The target is a peptidase C14 caspase domain-containing protein from Saccharothrix espanaensis.

Target sequence: MGGQVAVGRFALLIGTNAYADPAYPQLWSPVDDVRRLAAVLRDPDLGGFEVTSCVDRPASEVRYEVAGIAADKRAEDTVLVYISGPRAARP

Starting minibinder sequence: QDAFNSIVVLIAPKVSKAKLERIKQLLADYGGGKLEVELPGGKKIKLWIEVIADEEEGEPSFRLIIRPEEADPDIEDLARAILRILNAVIDERL

Modelled complex:
């Protein structure tokens, strides 16, 4: 039952610093990227998504979250998974 | 060299098999999955798009994999482009 009333839009935003170069910390911020993306997706006039963020977590935890967001969703629900790639790969 | 673009995986609502084939055909007509999305203010962002059909029990669904062509796109522009693609897929306007 769950108490859900409307068709759901669910987003999982995944970011990692594993590729970030410590010598250039200001070039890439997965926290800011996830925050800005989440704001657009959450906005009811834009995305209307329920957003979960997964930043700098071990790969096993990320896989668990990916499986979990897809689980128990209805056919009419929409699931979005965003995976941030390395952006400051040594410019 | 091992850097890669951000990857968006969109699992859209289930659609009829006929509608899924129409979506695949529309994307193929745009040259193998490359799409340029125009944003408010005249900005444009180029994306690579792949459709993967998921033929599970019941009606089929699909995943839309979206990758920006630019390695470091403006994240808010990317978000808006994703939403435009989502809406177009629902309305069959790709």
């Amino acid at each position: 039952m769950g108490g859900q009333v409307a068709v759901g839009r669910f987003a999982l935003l995944i970011g990692t610093n594993a590729y970030a170069d410590p010598a250039y910390p200001q070039l890439w911020s997965p926290v800011d990227d996830v925050r800005r993306l989440a704001a657009v997706l959450r906005d009811p006039d834009l995305g209307g998504f329920e957003v979960t963020s997964c930043v700098d977590r071990p790969a096993s935890e990320v896989r668990y979250e990916v499986a979990g967001i897809a689980a128990d969703k209805r056919a009419e629900d929409t699931v979005l998974v965003y995976i941030s790639g390395p952006r400051a790969a040594r410019p | 060299q091992d850097a890669f673009n951000s990857i968006v995986v969109l699992i859209a609502p289930k659609v009829s098999k006929a509608k899924l084939e129409r979506i695949k055909q529309l994307l193929a007509d745009y040259g193998g999955g490359k799409l340029e999305v125009e944003l408010p203010g005249g900005k444009k962002i180029k994306l690579w798009i792949e459709v993967i059909a998921d033929e599970e029990e019941g009606e089929p669904s699909f995943r839309l994999i979206i990758r920006p062509e630019e390695a470091d796109p403006d994240i808010e522009d990317l978000a808006r482009a994703i939403l435009r693609i989502l809406n177009a897929v629902i309305d069959e306007r790709l």

All structures and binding effects described here come from computation, not from measurement.

## Trial 1

The starting binder, the first baseline, receives two replacements: Ile7 to Leu and Ile11 to Phe. Predicted affinity is essentially unchanged, and neither is kept. Both positions lie on the binder's first strand and retain backbone hydrogen bonds to the target's Ile83 and Val79, respectively. Leu7 adds packing against that isoleucine, to no evident benefit. Pairing through the backbone may explain the tolerance for different side chains.

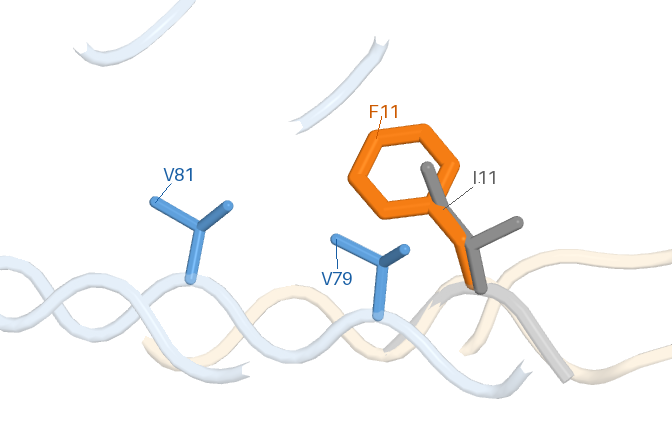
Binder Ile11 to Phe beside target Val79 and Val81, with the old side chain gray, the new one orange and target residues blue. Each close-up shows one of several predicted models, with close polar atoms joined by dashes; a bond that most other predictions lack is treated as absent in the text.

## Trial 2

Ile7 to Val and Pro13 to Lys leave the modelled interface about as good as before, and the baseline stands. Val7 preserves the strand pairing. In the following loop, Lys13 trades proline's contact with target Glu76 for packing on target Ala75 and a hydrogen bond to target Ala70's backbone. Binder Asp72 loses its salt bridge to target Arg87, so gains and losses may cancel.

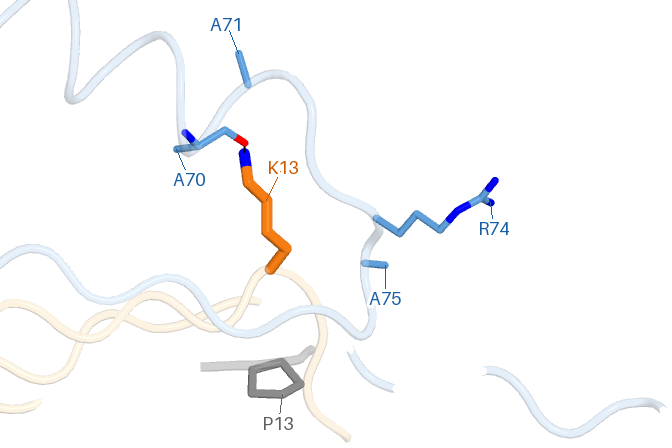
Binder Pro13 to Lys near target Ala70, Arg74 and Ala75, with the old binder superimposed on the new pose.

## Trial 3

Leu10 to Phe with Arg80 to Leu has no clear effect on predicted affinity, and both are dropped. On the strand, Phe10 turns a glancing contact with target Thr78 into packing. Position 80, in the binder's second helix, only brushes the target with either side chain.

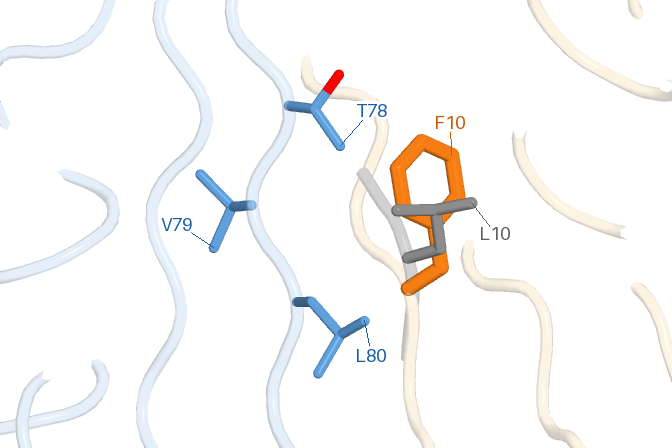
Binder Leu10 to Phe beside target Thr78, Val79 and Leu80.

## Trial 4

Ile7 to Leu, Lys14 to Arg and Leu86 to Arg are together expected neither to help nor to hurt, so the baseline remains. Leu7 behaves as before, and Arg14 reproduces lysine's contacts with target Ala75. Where Leu86 only grazed target Phe49, arginine packs on the target's Arg9, Phe49 and Thr78 and hydrogen-bonds to its Gly47 backbone. Repulsion from that Arg9 may offset these gains.

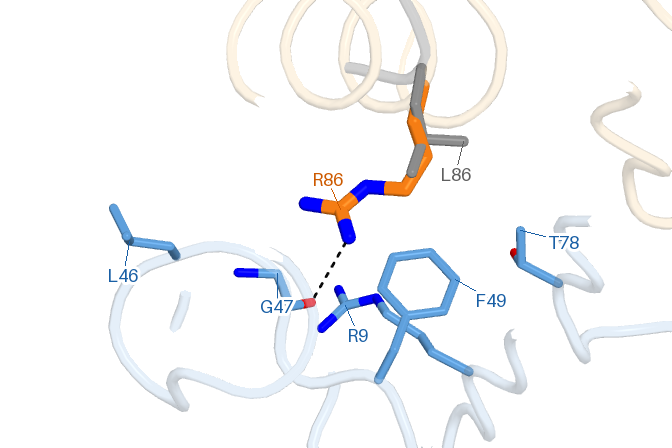
Binder Leu86 to Arg among target Arg9, Gly47, Phe49 and Thr78.

## Trial 5

The replacements are Asn5 to Ser, Ile7 to Phe, Leu10 to Gln and Leu78 to Ile. Predicted affinity holds level, and none is adopted. Phe7 gives up its backbone bond to target Ile83 but packs on target Leu37, Leu80 and Tyr82, while Gln10 gains a backbone bond to target Val79. The strand seems to settle differently without net advantage. Ser5 and Ile78 make little or no contact.

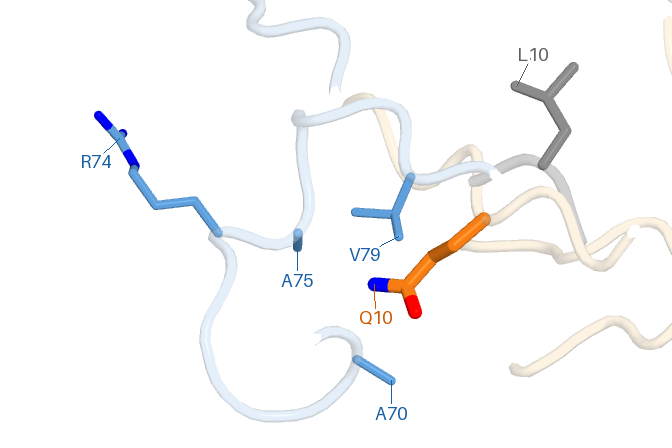
Binder Leu10 to Gln near target Ala75 and Val79, with the old binder superimposed on the new pose.

## Trial 6

Leu83 to Tyr and Leu86 to Ile are predicted to destabilize the complex and are discarded. From the binder's helix, Leu83 packs on target Leu41, Leu46 and Gly47. Tyrosine loses the first of these contacts and hydrogen-bonds to target Asp45's backbone, while Ile86 packs on target Phe49 and Leu80. A larger, more polar ring may fit this hydrophobic patch poorly, though the two effects are not separated.

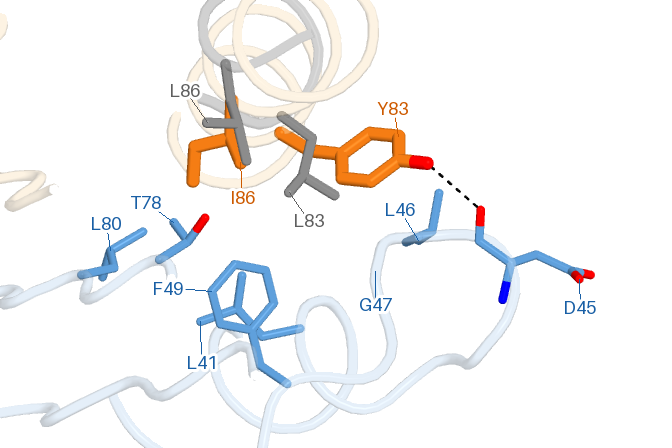
Binder Leu83 to Tyr and Leu86 to Ile near target Leu41, Asp45, Leu46 and Phe49.

## Trial 7

With Ser6 to Leu, Ile75 to Val and Ala79 to Gln, the modelled interface deteriorates sharply, and the baseline is retained. No reliable bound arrangement emerges, so only the old contacts offer clues. Ser6 hydrogen-bonded to target Tyr82, Ile75 packed on target Asp33 and Arg36, and Ala79 rested on target Val40. Leucine cannot make serine's side-chain bond, and glutamine may crowd the meeting helices.

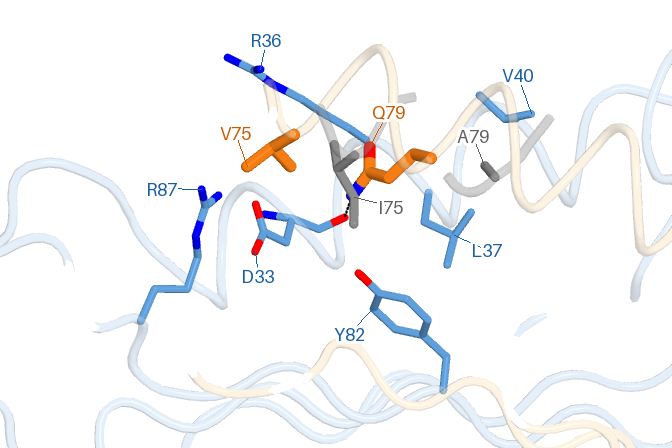
Binder Ile75 to Val and Ala79 to Gln near target Asp33, Arg36 and Val40.

## Trial 8

Ile7 to Arg, Glu76 to Asn and Leu83 to Phe are expected to hurt greatly, and none is kept. The binder's placement becomes uncertain. Glu76 had made only light contact. Charge on a strand that runs over hydrophobic residues, or a rigid ring at position 83, could be responsible.

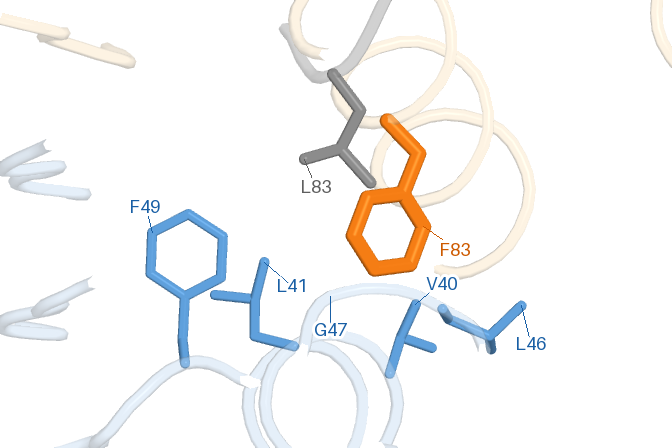
Binder Leu83 to Phe near target Leu41, Leu46 and Gly47.

## Trial 9

After Ala3 to Arg, Ala71 to Tyr, Ile75 to Ala and Leu83 to Trp, predicted affinity decreases steeply, leaving the baseline in place. The model finds no convincing complex. The two original alanines had little or no contact, whereas Ile75 and Leu83 both packed on the target. Shrinking one and enlarging the other plausibly spoils the helix's fit.

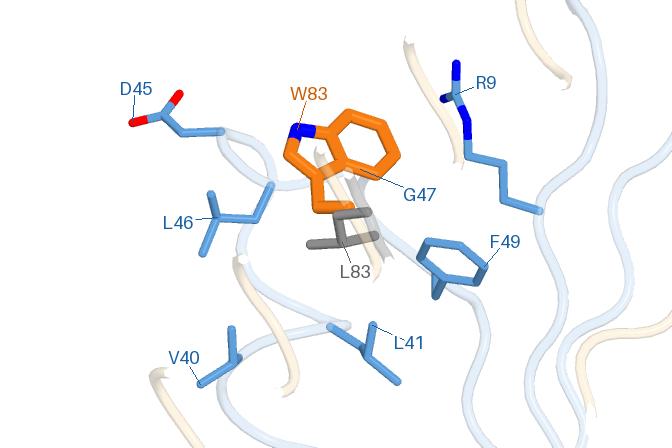
Binder Leu83 to Trp near target Leu41, Leu46, Gly47 and Phe49.

## Trial 10

Asn5 to Gln, Asp72 to Asn, Arg80 to Lys and Leu83 to Asn are predicted to destabilize the complex severely and are abandoned. No dependable pose remains. Asn72 lacks the charge that paired with target Arg87, although trial 2 tolerated losing that bridge. Polar Asn83, facing the target's leucines, is a likelier suspect than this or the conservative replacements at lightly engaged positions 5 and 80.

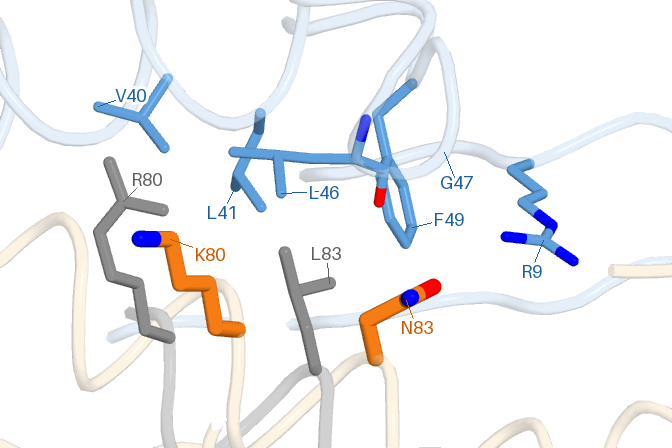
Binder Leu83 to Asn and Arg80 to Lys near target Val40, Leu41 and Leu46.

## Trial 11

When Ile75 to Val is paired with Ala79 to Asn, predicted affinity decreases, and the baseline stays. Val75 keeps isoleucine's partners, but Asn79 packs on target Leu37 instead of Val40. Binder Leu83 loses target Leu41, while binder Ile90 picks up target Arg9. The helix may be shifting to accommodate a larger, polar residue at position 79.

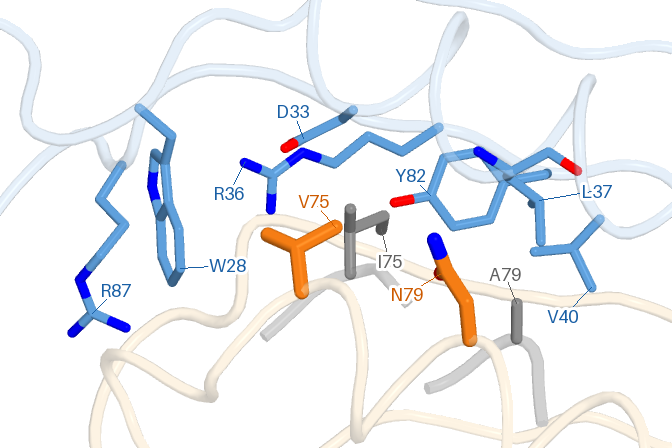
Binder Ile75 to Val and Ala79 to Asn near target Asp33, Arg36, Leu37 and Val40.

## Trial 12

With Ser6 to Arg and Glu38 to Asp, predicted affinity increases, and this design becomes the baseline. Arg6 loses serine's hydrogen bond to target Tyr82 but still packs there, and reaches the target's Trp28 and Asp33. Its long side chain suits this spot, offering carbon to the aromatic rings and a salt bridge to the aspartate. Binder Phe4 gains packing on target Trp28 and binder Asn5 a backbone bond to target Gly85, while the bridge from binder Asp72 disappears. Position 38 makes no steady contact, but its share is not isolated.

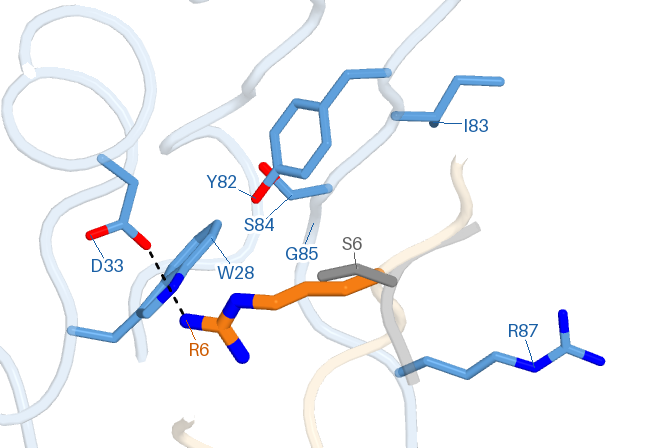
Binder Ser6 to Arg among target Trp28, Asp33 and Tyr82.

## Trial 13

Asp74 to Trp and Glu76 to Trp make the modelled interface deteriorate drastically, so neither is carried forward. The binder has no well-defined position. Asp74 had formed a salt bridge with target Arg36, which Glu76 also brushed. Two bulky neutral rings probably suit this basic surface less well than the acids did.

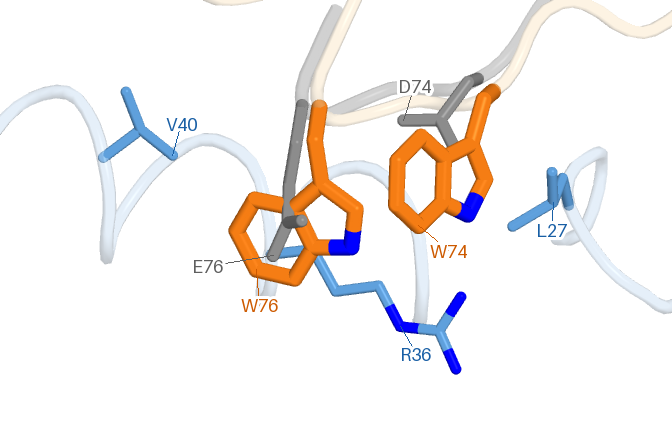
Binder Asp74 to Trp and Glu76 to Trp near target Leu27, Arg36 and Val40.

## Trial 14

Asp2 to Asn, Val9 to Ser, Glu76 to Asp and Ala79 to Asn are expected to hurt badly, and the baseline holds. Again no trustworthy pose results. Val9 paired with target Val81 through the backbone, and serine favors strands less than valine does. Asn79 also repeats a replacement from the setback in trial 11. Positions 2 and 76 had little or no contact.

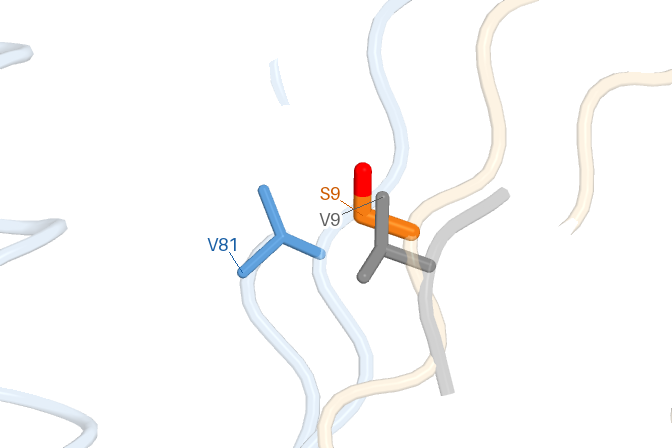
Binder Val9 to Ser beside target Val81.

## Trial 15

Ala3 to Ser, Phe4 to Pro and Leu86 to Lys are predicted to stabilize the complex, and all enter the baseline. The contacts do not readily explain this. Ser3 has no steady partner, and Pro4 gives up packing on target Tyr19 and Trp28. Lys86 keeps leucine's contact with target Phe49 but brings a like charge near target Arg9. One visible gain is that binder Leu83 now also packs on target Phe49.

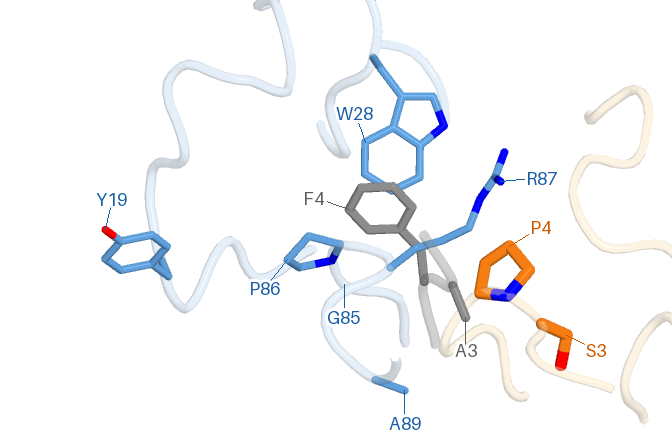
Binder Phe4 to Pro and Ala3 to Ser near target Tyr19, Trp28 and Arg87.

## Trial 16

The replacements are Ile7 to Tyr, Ala12 to Phe, Lys14 to Arg and Gly33 to Lys. The modelled interface improves, and all are kept. Tyr7 adds packing to its backbone bond with target Ile83, and Phe12 packs on target Thr78, as binder Lys86 now does. Arg14 still rests on target Ala75 but loses the backbone bond, binder Pro13 leaves target Glu76, and Lys33 has no steady contact. Broader packing along the strand may contribute, though similar contacts brought no gain in trials 1 and 3.

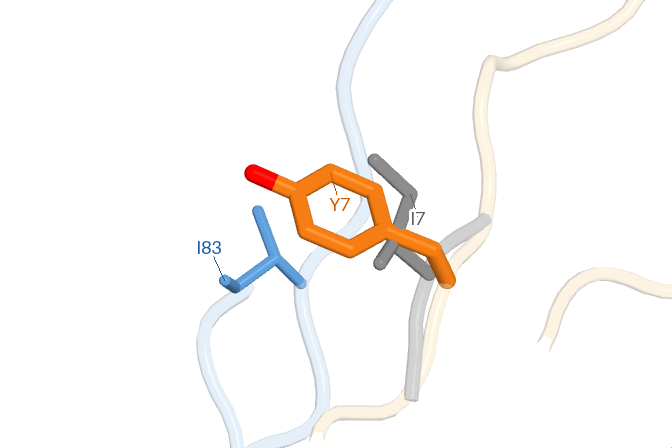
Binder Ile7 to Tyr beside target Ile83.

## What the predictions favor

The best design combines the replacements of trials 12, 15 and 16. Its modelled interface is confident, and its predicted affinity is far above that of the starting binder.

Final sequence: QDSPNRYVVLIFPRVSKAKLERIKQLLADYGGKKLEVDLPGGKKIKLWIEVIADEEEGEPSFRLIIRPEEADPDIEDLARAILRIKNAVIDERL

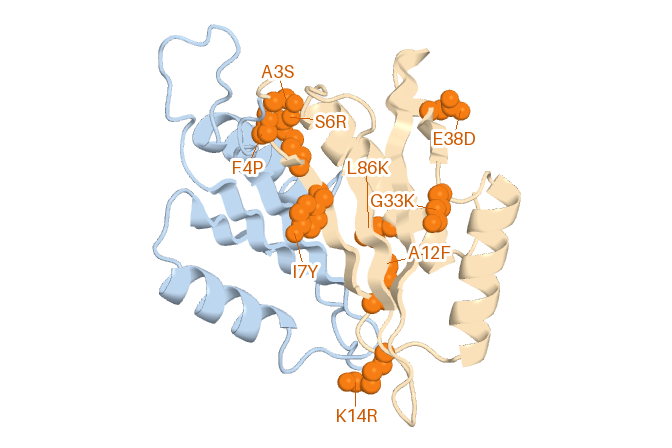
The final complex, with the target pale blue, the binder pale orange and side chains that differ from the start as orange spheres.

The predictions favor a binder strand whose positions 5, 7, 9 and 11 pair with the backbone of target Gly85, Ile83, Val81 and Val79. Position 7 accepts aliphatic or aromatic side chains, and position 12 accommodates a ring against target Thr78. At position 6, a long cation can reach target Asp33 while packing on target Tyr82.

The binder's helix appears more demanding. The favored designs keep isoleucine at 75, small alanine at 79 against target Val40, and leucine at 83 against target Leu41, Leu46 and Phe49. Lysine is tolerated at binder position 86 despite the nearby target Arg9.

The choices to avoid are aromatic or polar residues at binder position 83, amides at 79, smaller residues at 75, arginine at 7, serine at 9, and tryptophans in place of the acids near target Arg36. Each was tried only alongside other replacements, so these preferences remain inferences.